# Minibinder recognition of a NarL/FixJ family response regulator

The target is a DNA-binding NarL/FixJ family response regulator from Bacteroidota.

Target sequence: MFKKVLVAEDLDTISLTVVHALQELGVADVRYVKYCDDAYLKIKRAIIDEEPFDLLISDLSFKTDHRENKLTSGEDLIEAVKKVQPTIKTIIFSIEDKSFRIKSLFNKLDINAYVLKGRNSIPELKKTIQRIYTDDEKIISDELSYALRDKSLCEIENYDIVLLRSLSKGLTVEEIVSEFRQSKIMPNSISSLEKRINKLKIYFKANNNVHLIALAKDFGLV

Starting binder sequence: SLEILSGDQMRDVEAIRIFLDEYSAREPGPLAESIARKYDAARSFEDFMEVQRILLEIELEEMKQ

Structure prediction before any mutation:
């Protein structure tokens, strides 16, 4: 079982529940912090003490206050932590359920698992911790697998990534049509591209193409 | 007056000193001296955490290069 675990979570009741679940799994050393900057300090301190954390469990969203924090999200935290300790195992424990967002986290940050907060999330978190300890594989919880299947109507495909990259370069739809025809990417009509861009805007809840591109960059798709 | 720190907080404060000394060694100069003065003037745990946030910002900028 993991020996030393850090929990980064800003809600005390959730932190205590997660800490208790880790103690039930037999983790000898469980620490928790409310701020990403404090989590980073604990990680670096543990490295110099030669007692590094072997697992980080982090939320994505942390509340802001008048304290000026440099790391403001679980994404920022994991990115920084992996630069100083690349071998650390990572679980995101969050309410965020958007499949493209979750897939981006695995691709961009190389996280080990994602567990959706919800009614049965503590048993799922405990199961996930045991699985990444023994299997060293990327794990999506069963509840999240159901949520991702519901996205079959607007699954992000390689076609969509190429389209979003072209938009991010400032190409007009007409220029993208020409590029796709030259590359033999189908479909490649103006109406097909505009329909797909509209579906992507609905899926990402983007107000316009500029907002769509900004969200795509935020999620690591482009 | 100096705030009384827990044992865990004191270990954090000691770690911040080590990180400050590492920075001072690789980038000696007025900025390193300014941060050292902030550390020496610190009276509360929050004062030490402000020092750490400054060092973290420097480290994040170094990571971009």
């Amino acid at each position: 079982m993991f020996k030393k675990v850090l929990v980064a979570e800003d809600l005390d009741t959730i932190s205590l529940t997660v800490v208790h679940a880790l103690q039930e799994l037999g983790v000898a050393d469980v620490r928790y912090v409310k701020y990403c900057d404090d989590a980073y300090l604990k990680i670096k301190r543990a490295i110099i003490d030669e007692e590094p954390f072997d697992l980080l469990i982090s939320d994505l969203s942390f509340k802001t206050d008048h304290r000026e924090n440099k790391l403001t999200s679980g994404e920022d935290l994991i990115e920084a932590v992996k630069k100083v300790q690349p071998t650390i195992k990572t679980i995101i424990f969050s309410i965020e359920d958007k499949s493209f967002r979750i897939k981006s986290l695995f691709n961009k940050l190389d996280i080990n698992a994602y567990v959706l907060k919800g009614r049965n999330s503590i048993p799922e978190l405990k199961k996930t911790i045991q699985r990444i300890y023994t299997d060293d594989e990327k794990i999506i919880s069963d509840e999240l697998s159901y949520a991702l299947r519901d996205k079959s109507l607007c699954e992000i495909e390689n076609y969509d990534i190429v389209l979003l990259r072209s938009l991010s370069k400032g190409l007009t739809v007409e220029e993208i049509v020409s590029e796709f025809r030259q590359s033999k990417i189908m479909p490649n009509s103006i109406s097909s591209l505009e329909k797909r861009i509209n579906k992507l805007k609905i899926y990402f809840k983007a107000n316009n193409n500029v907002h769509l591109i900004a969200l795509a960059k935020d999620f690591g798709l482009v | 007056s100096l705030e009384i720190l827990s044992g865990d907080q004191m270990r954090d404060v000691e770690a911040i000193r080590i990180f400050l000394d590492e920075y001072s060694a690789r980038e000696p100069g007025p900025l390193a001296e300014s941060i050292a003065r902030k550390y020496d003037a610190a009276r509360s745990f929050e004062d030490f955490m402000e020092v750490q946030r400054i060092l973290l910002e420097i480290e994040l900028e170094e990571m971009k290069q």

All complexes described here are computed models, and the binding outcomes drawn from them are predictions rather than measurements.

## 1. F19V/R43T

Binder F19, in helix 1, rests against target L41, K44 and I48, while loop residue R43 has no stable partner. With F19V/R43T, predicted affinity stays about where it was, and the starting design remains the baseline. V19 only grazes K44 and I48, and T43 stays unengaged, suggesting that the aromatic ring is dispensable.

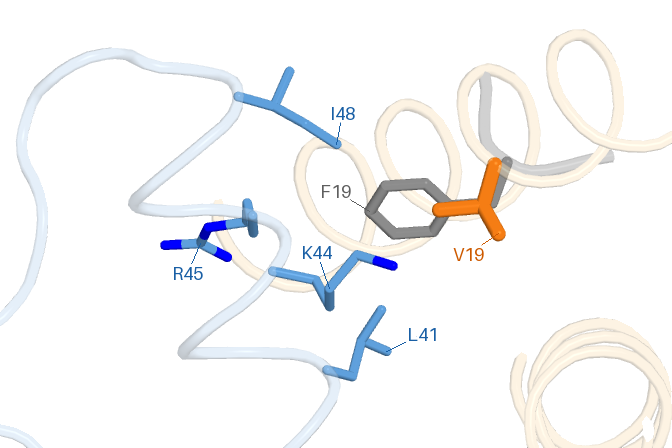
F19V, with the old side chain gray, the new one orange, and target L41, K44, R45 and I48 blue. The close-ups each come from a single predicted structure, whose polar contacts are dashed; a bond that most other predictions lack is treated as absent in the text.

## 2. A15W

Binder A15, in helix 1, lies against target R45. Predicted affinity after A15W stands below that of the baseline. The complex cannot be modelled reliably, but tryptophan is probably too bulky for this close approach.

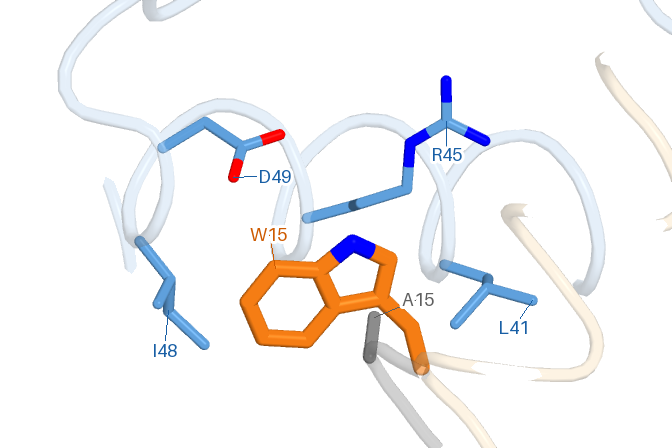
A15W beside target L41, R45, I48 and D49.

## 3. F19L/M49I

Binder F19 touches target L41, K44 and I48, and M49 reaches L41 from helix 3. Should F19L/M49I be made, recognition is expected to continue essentially unaltered, so the baseline stays. L19 retains K44 and I48, while I49 merely brushes target D38, L41 and R67. Both positions seem to tolerate other nonpolar shapes.

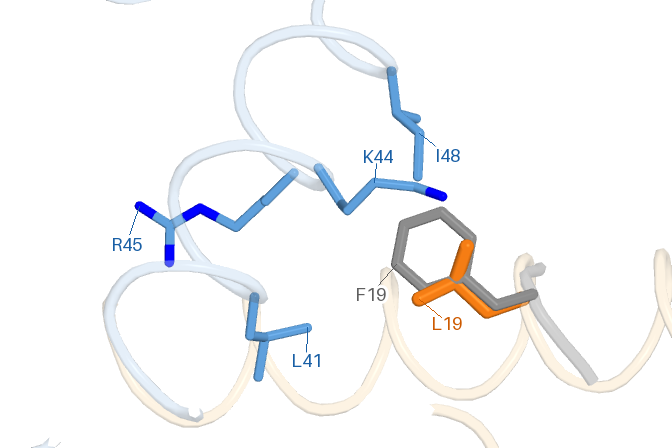
F19L beside target L41, K44, R45 and I48.

## 4. F19L/Q52N

The same mutation of F19 is paired with a shortening of binder Q52, which meets target L41 from helix 3. Predicted binding with F19L/Q52N improves, and this variant becomes the baseline.

N52 keeps L41, while L19 only skims L41 and K44. Binder E46 gains a hydrogen bond to target H66, M49 reaches target R67, and binder R53 no longer sits near that arginine's like charge. These gains may outweigh the loss of binder E57's salt bridge to K70 and L60's contact with L71. Variant 3 hints that Q52N matters more, but does not isolate it.

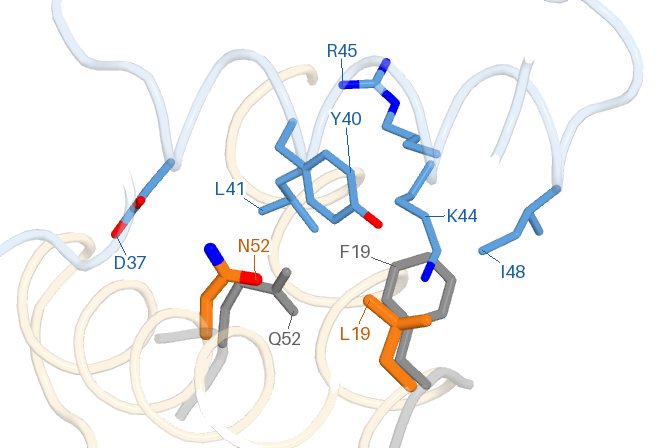
F19L/Q52N among target D37, Y40, L41, K44, R45 and I48.

## 5. D12N/I18V

In helix 1, binder D12 touches target L41 and forms salt bridges with K42 and R45, while I18 meets target I48. Taken as a pair, D12N/I18V appears to strongly disfavor predicted binding. No dependable arrangement emerges. Removing a negative charge beside basic residues is the likelier cause, although the mutations are not separated here.

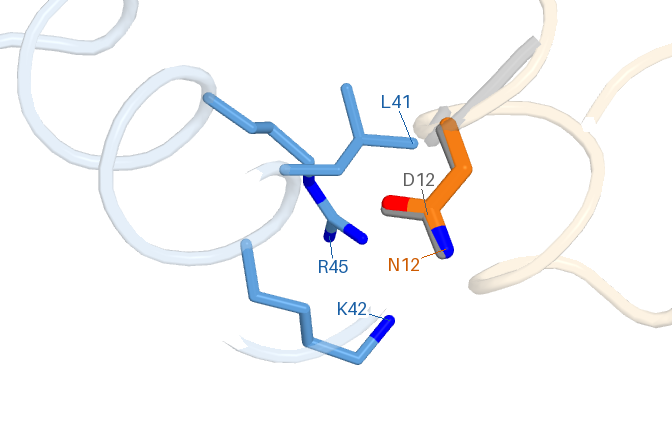
D12N laid onto the earlier design's pose, with target L41, K42 and R45.

## 6. R53Y

Binder R53, in helix 3, lies along target loop residues E68, N69 and K70. The prediction for R53Y is greatly reduced binding. The binder's placement becomes uncertain, perhaps because a rigid, neutral ring cannot follow this polar loop as a flexible arginine does.

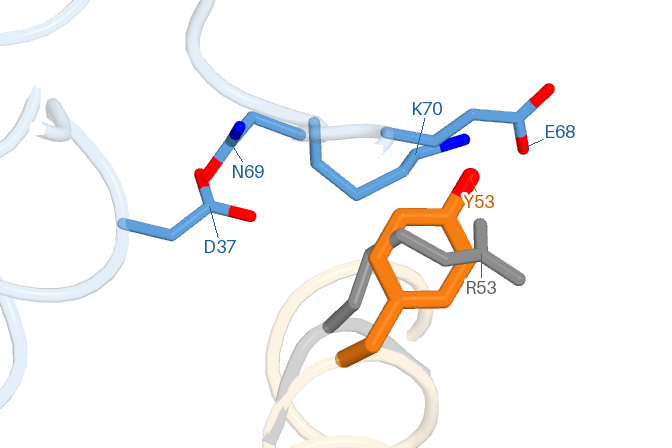
R53Y beside target D37, E68, N69 and K70.

## 7. R11K/S34E

Binder R11, in helix 1, forms a salt bridge with target D49 and touches the like-charged R45. S34, in helix 2, makes no lasting contact. With R11K/S34E, computed affinity hardly moves, and the baseline is retained. K11 keeps only the R45 contact, and E34 remains unengaged, so the bridge to D49 appears optional.

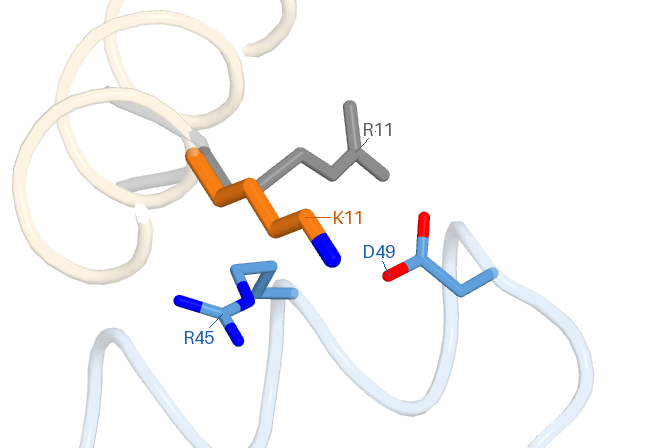
R11K beside target R45 and D49.

## 8. I58V/E59D

In helix 3, binder I58 has no regular partner, whereas E59 leans on target Y40, hydrogen-bonds to it and forms a salt bridge with K44. Predicted affinity after I58V/E59D stands far above that of the baseline, and both mutations are carried forward.

V58 remains unengaged. D59 preserves both polar interactions without leaning on Y40, and binder N52 gains a hydrogen bond to the backbone of target D37. The shorter acid may let the helix seat better, although a contribution from V58 cannot be excluded.

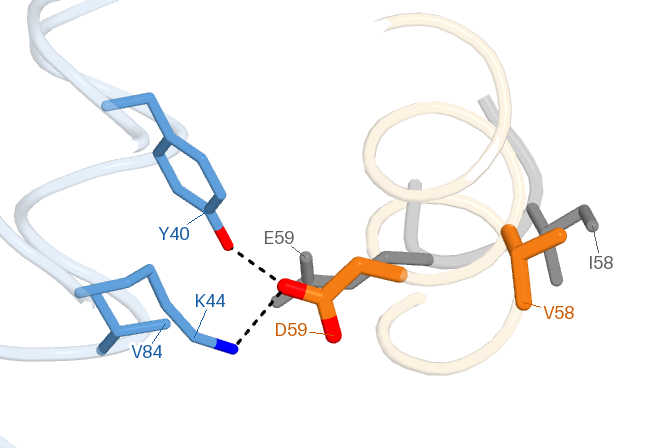
I58V/E59D with target Y40, K44 and V84.

## 9. D8P/L19A

In helix 1, binder D8 forms a salt bridge with target K42, and L19 covers K44 and I48. Should D8P/L19A be made, recognition is predicted to deteriorate sharply. The binder docks differently, with P8 disengaged and A19 glancing off target T13. Proline removes a charge and may disturb the helix, while alanine gives up nonpolar surface. Either could unseat the binder.

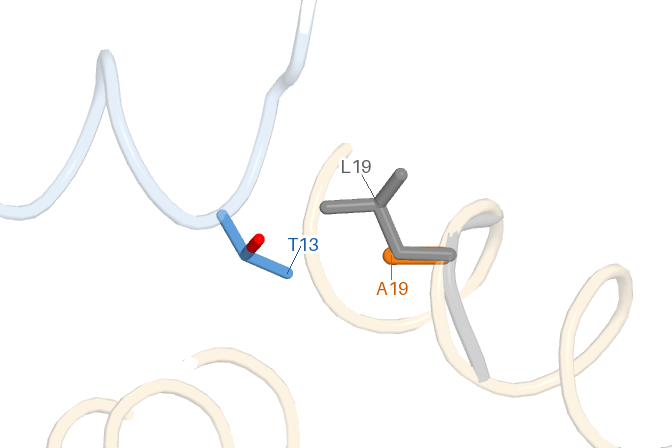
L19A near target T13, with the old binder laid onto the new pose.

## 10. I18V/M49H

Binder I18 contacts target R45 and I48, and M49 contacts target L41 and R67. Modelled binding with I18V/M49H roughly holds, leaving the baseline in place. V18 keeps its partners. H49 exchanges L41 for D37 and hydrogen-bonds to R67 and the E68 backbone. These bonds may merely repay the lost nonpolar contact and the cost of displacing water.

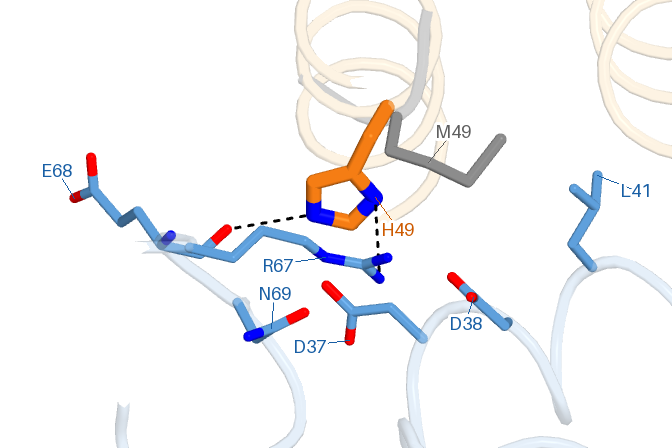
M49H among target D37, D38, L41, R67, E68 and N69.

## 11. D12E

Binder D12 touches target L41 and pairs with K42, close to the acidic D38. Taken on its own, D12E appears to weigh heavily against predicted binding. The model yields no credible complex. Since the charge is conserved, the position seems to depend on aspartate's shorter reach.

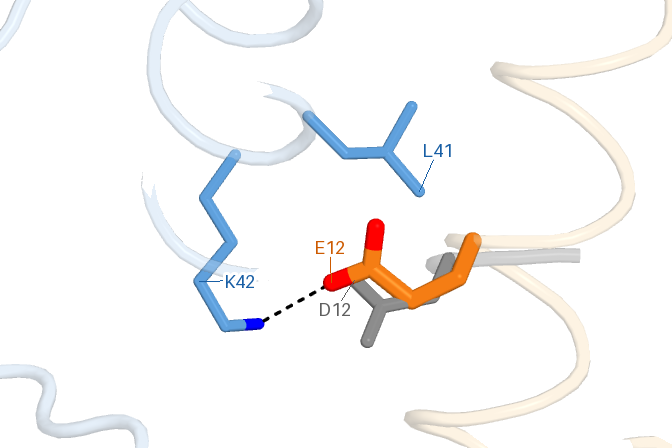
D12E beside target L41 and K42.

## 12. N52E/R53Y

Binder N52 hydrogen-bonds to the backbone of target D37 and touches L41, while R53 follows the target loop from E68 to K70. For N52E/R53Y, the prediction is much weaker binding. The new contacts cannot be assigned with confidence. R53Y is damaging alone in variant 6 and may suffice here, so any cost of placing glutamate near D37 remains unresolved.

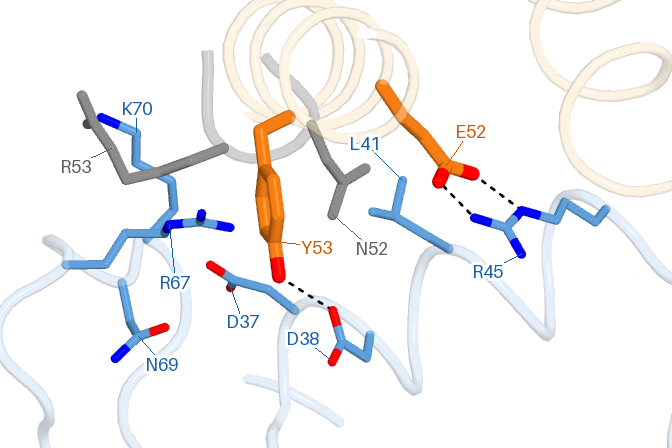
N52E/R53Y with target residues including D37, L41, R67, N69 and K70.

## 13. E14D/E57Y

Binder E14, in helix 1, forms a salt bridge with target R45, and E57, in helix 3, touches target K70. With E14D/E57Y, predicted affinity falls. D14 and Y57 preserve those interactions, so the contacts do not explain the decline.

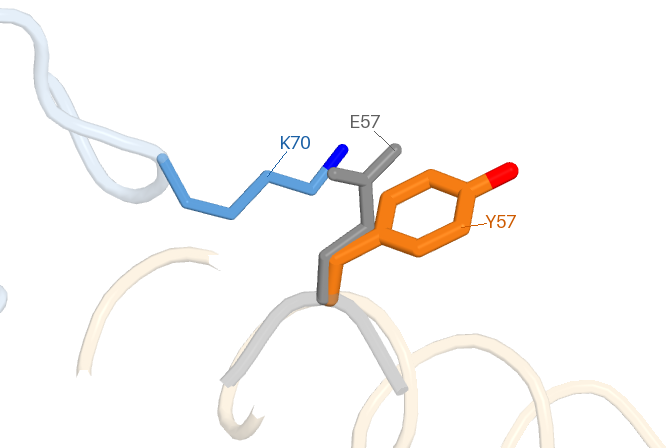
E57Y beside target K70.

## 14. E14R/D59E

Binder E14 pairs with target R45, while D59 engages target Y40 and K44. Computed affinity after E14R/D59E stands far below that of the baseline.

R14 loses the salt bridge, and E59 keeps its polar interactions but again leans on Y40. Binder E46 and N52 lose their hydrogen bonds, and M49 leaves target R67. This partly mirrors variant 8, supporting a preference for the shorter acid, though the charge reversal near R45 could also be responsible.

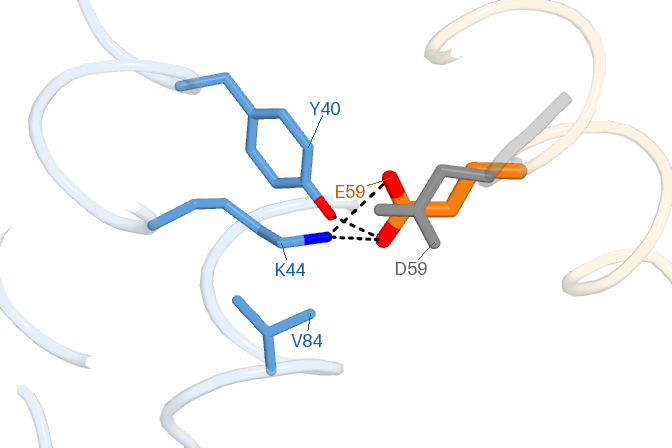
D59E with target Y40, K44 and V84.

## 15. L56I

Binder L56, in helix 3, nestles among target D37, Y40, K70 and L71. Should L56I be made, recognition is expected to improve, and the variant becomes the baseline. I56 has the same neighbors, so the contacts offer no explanation. Branching nearer the backbone may simply fit this site better.

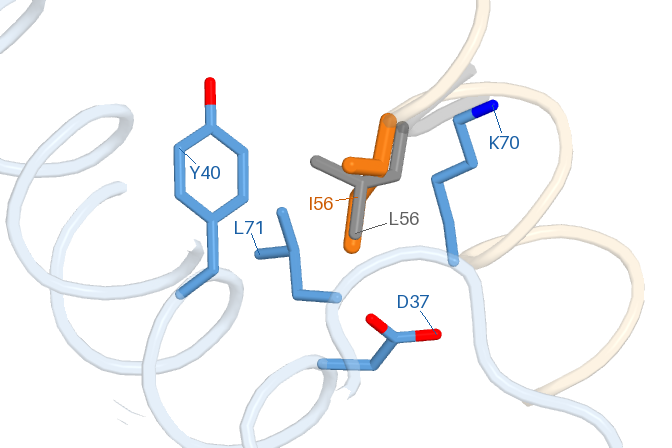
L56I among target D37, Y40, K70 and L71.

## 16. I18Q/M63Q

Binder I18 meets target I48, and M63, late in helix 3, meets target K83. Predicted binding with I18Q/M63Q worsens greatly. Both glutamines keep those partners, but polar amides are probably poor substitutes against isoleucine or the hydrocarbon stem of lysine. The share of each mutation is unknown.

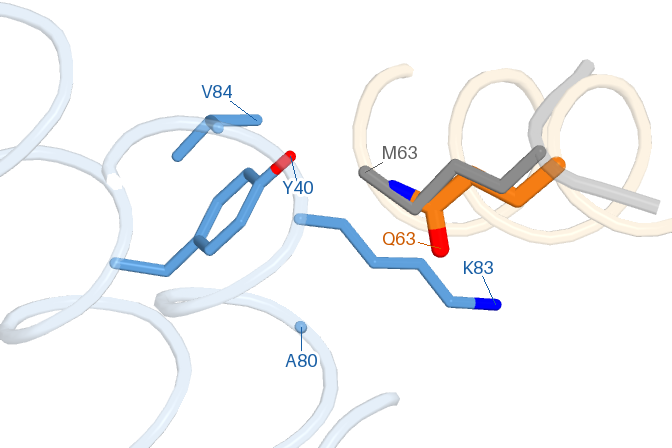
M63Q with target Y40, A80, K83 and V84.

## 17. L19D/D59Y

Binder L19 covers target K44 and I48, while D59 hydrogen-bonds to Y40 and pairs with K44. Taken together, the mutations L19D/D59Y appear highly unfavorable to predicted binding. D19 gains a salt bridge to K44 but abandons I48. Y59 loses both polar interactions and makes only faint contact with target Y40, K83 and V84. The new bridge apparently cannot offset these losses.

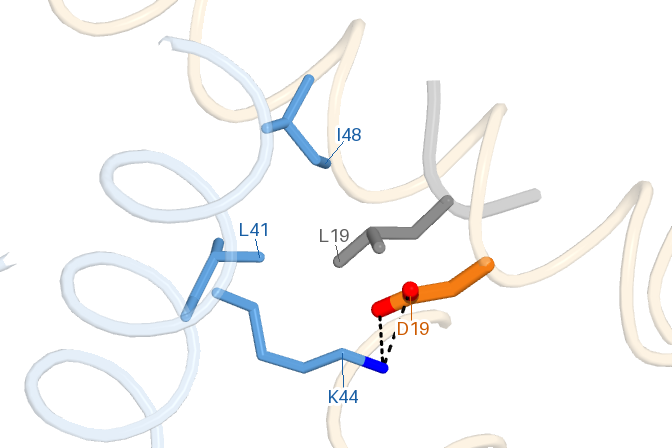
L19D beside target L41, K44 and I48.

## What the target wants from a binder

The best design is variant 15, which carries F19L/Q52N/L56I/I58V/E59D. It has a confidently modelled interface and is predicted to bind far better than the starting design.

Final binder sequence: SLEILSGDQMRDVEAIRILLDEYSAREPGPLAESIARKYDAARSFEDFMEVNRILIEVDLEEMKQ

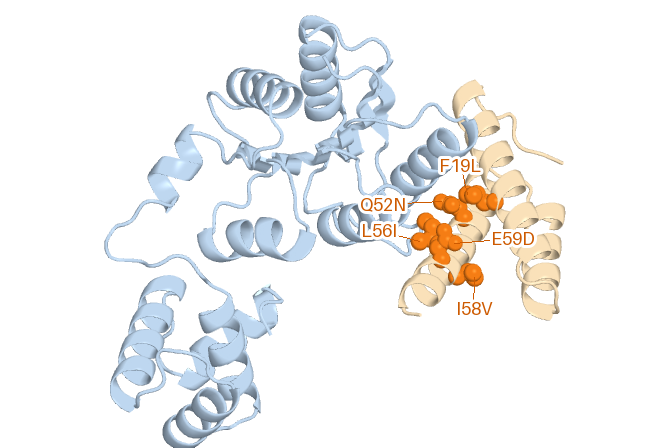
The final complex, with the target pale blue, the binder pale orange and the mutated side chains as orange spheres.

In binder helix 1, the predictions favor acids facing target K42 and R45, most clearly aspartate at 12, with weaker evidence for 8 and 14. They also favor a small residue at 15 and moderately sized nonpolar residues at 18 and 19, against target I48.

In helix 3, they favor asparagine at 52 near the backbone of target D37, arginine at 53 along the target loop, and isoleucine at 56 beside Y40 and L71. Aspartate at 59 links target Y40 and K44, and methionine at 63 rests on K83. The preferences at 18, 19, 52, 59 and 63 are inferred from paired mutations and are less certain.

The predictions discourage large aromatics at 15 and 53, a longer acid at 12, and combinations that remove interface acids or make nonpolar contacts polar. Overall, they favor small adjustments of length and branching that preserve a side chain's chemistry.